Client: What is the target, and where does the antibody sit on it?

Consultant: It is a DUF4649 family protein, and the site combines beta strands with a loop. All structures and binding effects here are computed predictions rather than laboratory measurements.

Client: Here is the target sequence: MLNIYYQVAEDAKPMEKEYGSVNEFLQGQYLEVPPLQDHFKVIKATIDGEEVTLKDQTIGGLFNLLNK

And here is the starting antibody Fv: VH: EVQLVESGGGLVQPGGSLRLSCAASGFTFSDYVMNWVRQAPGKGLEWVGEILTKAPSYTTHYAESVKGRFTISRDDSKNSLYLQMNSLKTEDTAVYYCAREEFGYKDGTIGPTGLGPWGQGTTVTVSS VL: DIVMTQTPLSLSVTPGQPASISCKSSQSLDESLGIQPLNWVLQKPGQSPQRLIYEVSKRASGVPDRFSGSGSGTDFTLKISRVEAEDVGVYYCMQALKPTTFGQGTKLEIK

How do they meet?

Consultant: Numbering is sequential along each chain, and residues not marked heavy or light are the target's. K13 forms salt bridges with heavy E50 and heavy E101, while CDR-H3 makes backbone hydrogen bonds along E16 to E18. Each candidate is compared with the parent, the best design so far.

Client: What does heavy D107Y + light K98W do to binding? The aspartate hydrogen-bonds to K17 through its backbone, and the lysine forms a salt bridge with D11.

Consultant: Predicted binding is reduced, so the parent stays. No reliable pose emerges; losing the D11 charge pair may contribute.

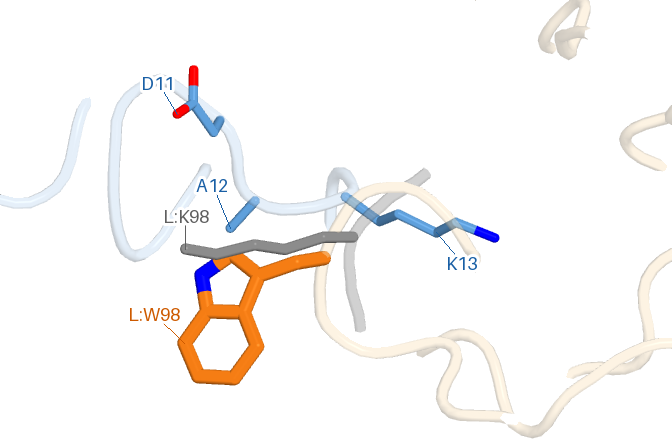
Light K98W beside D11, A12 and K13, with the old side chain gray, the new one orange and target residues blue. Only one of the repeated predictions is pictured each time, with dashes for its possible hydrogen bonds; only those that persist from model to model count as bonds in the text.

Client: Does heavy V33W + heavy G108H bind more tightly than the parent? The valine has no lasting contact, and the glycine pairs backbones with E18.

Consultant: Yes, it is predicted to, and both replacements carry forward. The tryptophan in CDR-H1 rests against K13 and P14, while the histidine keeps the backbone bond and adds packing against E18. Elsewhere, heavy P56 meets Y5, light K98 meets A12, and light L33 trades Y6 for P35. The larger side chains probably fill empty space, though their effects are not separated.

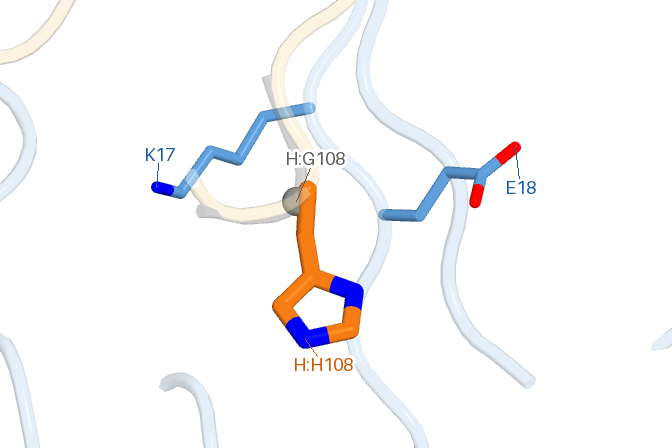
Heavy G108H beside K17 and E18.

Client: Is heavy E101P + heavy H108G a gain-of-binding variant? The glutamate pairs with K13, and the histidine lies against E18.

Consultant: No, it shows a large predicted loss, with no dependable pose. Proline removes a charge partner for K13 and may also distort CDR-H3.

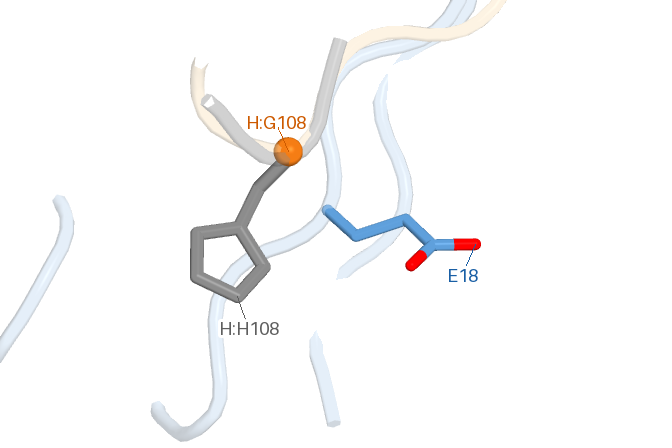
Heavy H108G near E18, laid onto the parent's pose.

Client: Would light K98E be preferred over the parent? This CDR-L3 lysine touches A12 and forms the D11 salt bridge.

Consultant: No, the parent is expected to bind far better. Glutamate still touches D11, but the salt bridge is gone, and the two negative charges probably repel.

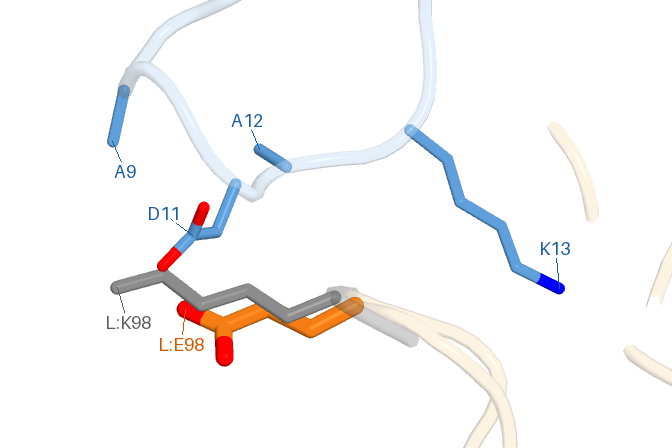
Light K98E beside A9, D11, A12 and K13.

Client: What follows from heavy A55W + light A96Y? The alanines only graze Y5 and K13, respectively.

Consultant: Modelled binding falls sharply. Without a trustworthy pose the cause is uncertain, but one or both positions may lack room for a ring.

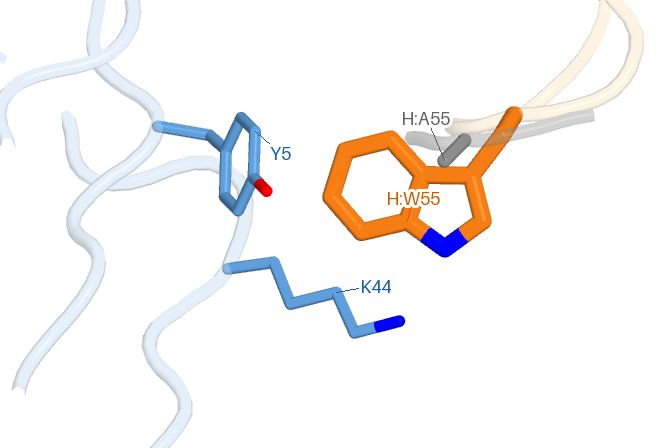
Heavy A55W beside Y5 and K44.

Client: Is binding tighter with heavy H108V + heavy P112Q? The histidine contacts E18, and the proline rests on K13.

Consultant: No, it is predicted to be much weaker, and the pose is unresolved. Branched valine might disturb the backbone pairing, or losing proline might loosen the loop around K13.

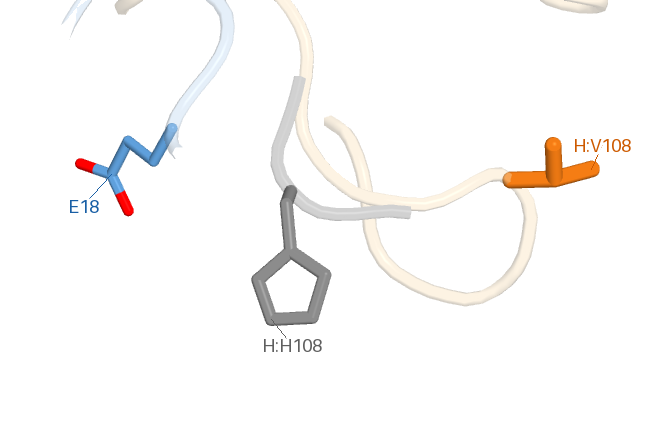
Heavy H108V near E18, superimposed on the parent's pose.

Client: Does heavy P56L count as a gain? This CDR-H2 proline sits against Y5.

Consultant: Yes, a large predicted gain, and it becomes the parent. Leucine touches both Y5 and P14, and the backbone of heavy A55 now hydrogen-bonds to K44. The longer nonpolar side chain seems to span the two rings, and removing proline may let the loop adjust.

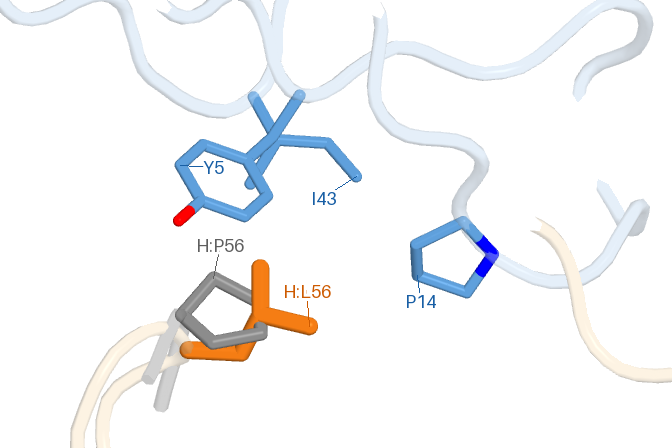
Heavy P56L beside Y5, P14 and I43.

Client: Would you choose heavy L52T + light I35G over the parent? The leucine leans on P14, and the isoleucine brushes M15.

Consultant: No, the predictions strongly favor the parent. Neither new residue holds a contact, although heavy A55 settles against Y5. Uncovering P14 is a plausible cost, as is a more flexible CDR-L1.

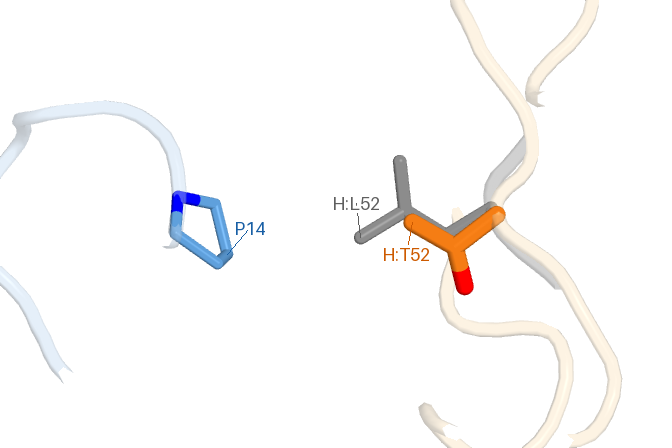
Heavy L52T beside P14.

Client: How does heavy T109D affect binding? In the parent, this threonine hydrogen-bonds to K17.

Consultant: Computed binding is reduced. Aspartate gains a salt bridge with K17 and a hydrogen bond to Y6, so the contacts do not explain the loss.

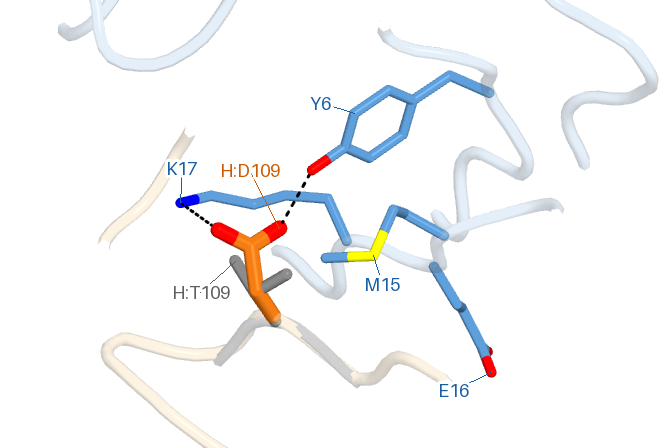
Heavy T109D beside Y6, M15, E16 and K17.

Client: Does heavy H108G + heavy T113V hold the target more tightly? The histidine packs and pairs backbones with E18; the threonine has no regular partner.

Consultant: No, predicted binding is essentially unchanged, and the parent stays. Glycine keeps the backbone bond, and valine finds no stable contact. The histidine side chain may therefore matter little, unless valine offsets its loss.

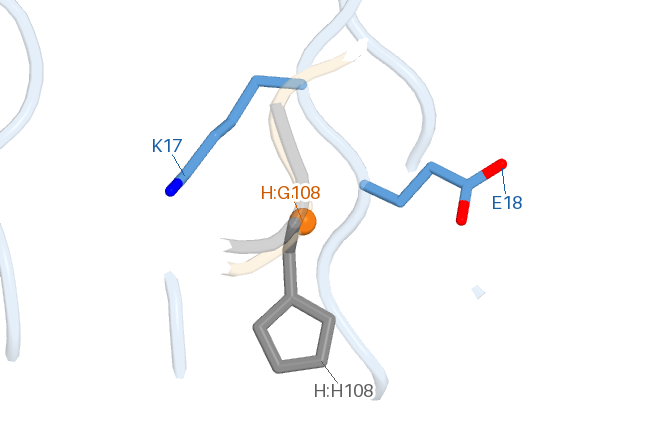
Heavy H108G beside K17 and E18.

Client: Should heavy L56D be considered a gain? The leucine covers Y5 and P14.

Consultant: No, it loses binding in the model. Aspartate keeps neither contact, probably because a short, charged side chain suits this nonpolar patch poorly.

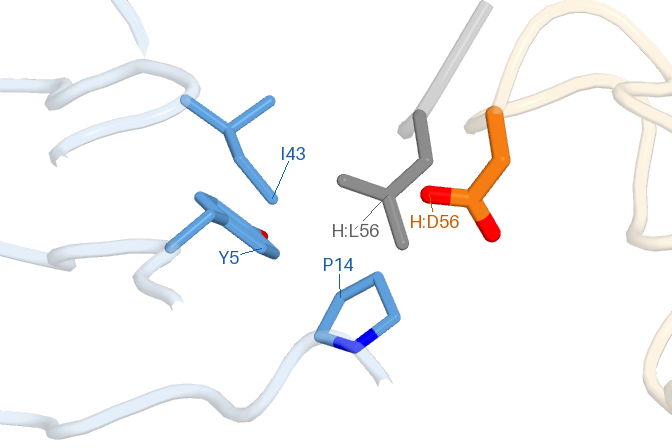
Heavy L56D beside Y5, P14 and I43.

Client: Is heavy T109R + light L97W preferable to the parent? The threonine hydrogen-bonds to K17, and the leucine pairs backbones with K13.

Consultant: No, the parent is predicted to bind better. Tryptophan keeps the backbone bond and reaches V8 and A12. Arginine hydrogen-bonds to Y6 and the P35 backbone, but brings positive charge close to K17. That repulsion may outweigh the added contacts, though either replacement could be responsible.

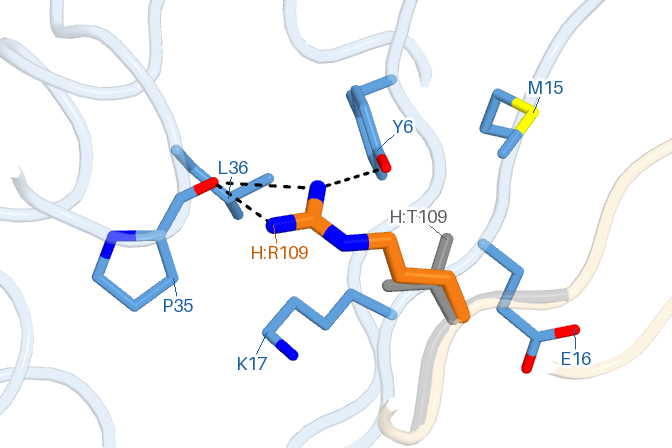
Heavy T109R with nearby target residues including Y6, K17 and P35.

Client: What is the consequence of heavy L52Y + light G34P? The leucine contacts P14, while the glycine has no persistent contact.

Consultant: Predicted binding is enhanced, and both replacements enter the parent. Tyrosine stays against P14, proline makes no lasting contact, and heavy T109 loses its bond to K17. The contacts offer no clear explanation; a better ring fit or a stiffer CDR-L1 is possible.

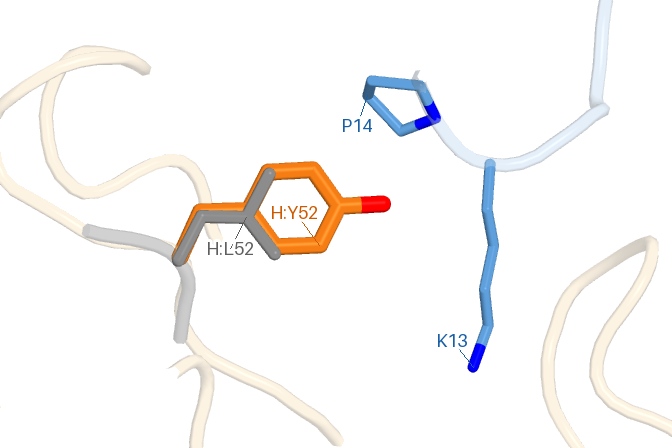
Heavy L52Y beside K13 and P14.

Client: Does heavy L56W tighten binding? The leucine still lies across Y5 and P14.

Consultant: No, modelled binding is about the same, so leucine stays. Tryptophan keeps both contacts and reaches I43, and light E31 meets V8, but heavy A55 loses its bond to K44. These changes may cancel.

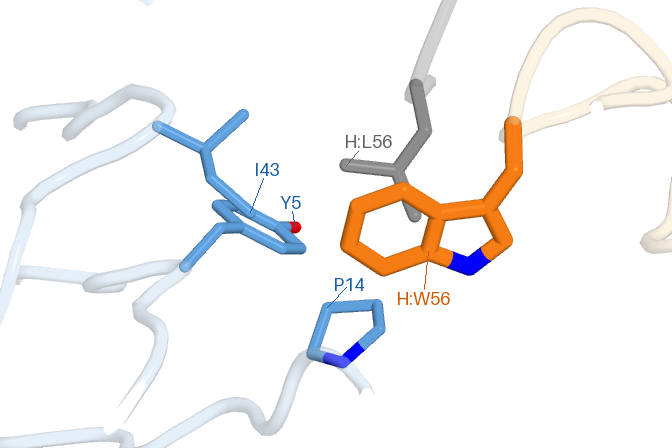
Heavy L56W beside Y5, P14 and I43.

Client: Does heavy T109E + light K98D gain binding? The threonine now skims Y6, M15, E16 and K17, and the lysine rests against D11.

Consultant: No, the predicted loss is large. Glutamate hydrogen-bonds to Y6 and forms a salt bridge with K17, while aspartate sits against D11, where repulsion is likely. An acid at either position alone also lowers predicted binding, so both may contribute.

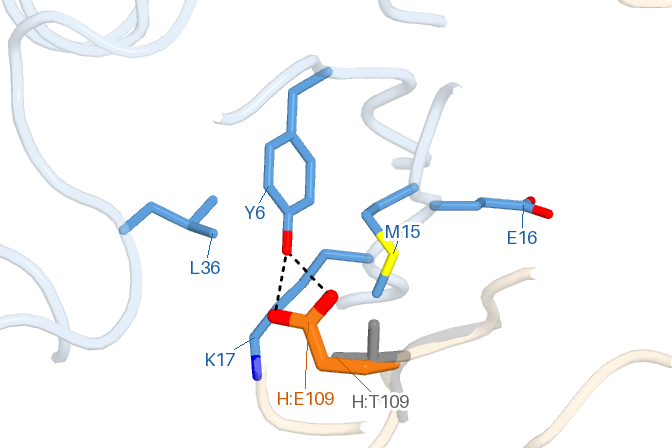
Heavy T109E with nearby target residues including Y6, E16 and K17.

Client: Which design is best overall?

Consultant: The one carrying heavy V33W + heavy L52Y + heavy P56L + heavy G108H + light G34P. It is predicted to bind far better than the start, with a confidently modelled interface.

Its sequence is: VH: EVQLVESGGGLVQPGGSLRLSCAASGFTFSDYWMNWVRQAPGKGLEWVGEIYTKALSYTTHYAESVKGRFTISRDDSKNSLYLQMNSLKTEDTAVYYCAREEFGYKDHTIGPTGLGPWGQGTTVTVSS VL: DIVMTQTPLSLSVTPGQPASISCKSSQSLDESLPIQPLNWVLQKPGQSPQRLIYEVSKRASGVPDRFSGSGSGTDFTLKISRVEAEDVGVYYCMQALKPTTFGQGTKLEIK

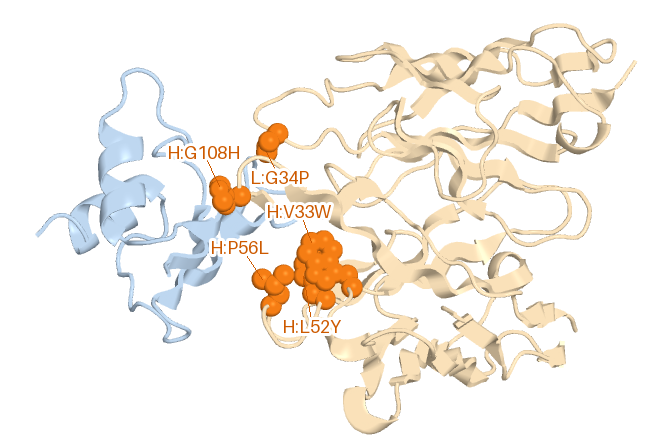
The whole final complex, with the target pale blue, the binder pale orange and side chains that differ from the start as orange spheres.

Client: So what does this target want from a binder?

Consultant: The predictions favor enclosing K13, with acids at heavy E50 and heavy E101, packing from heavy W33 and heavy P112, and hydrogen bonds from light T100 and the light L97 backbone. Heavy D107, heavy H108 and heavy I110 hold the E16 to E18 strand largely through their backbones.

They also favor nonpolar or aromatic cover for P14 from heavy W33 and heavy Y52, with leucine or tryptophan at heavy position 56 reaching Y5 too. Beside D11, light K98 is best left as lysine.

They argue against acids at light position 98 and heavy positions 56 and 109. Paired replacements suggest, less firmly, avoiding bulk at heavy A55 and light A96, arginine near K17, and disruption of the residues around K13. Extra contacts alone do not ensure better predicted binding.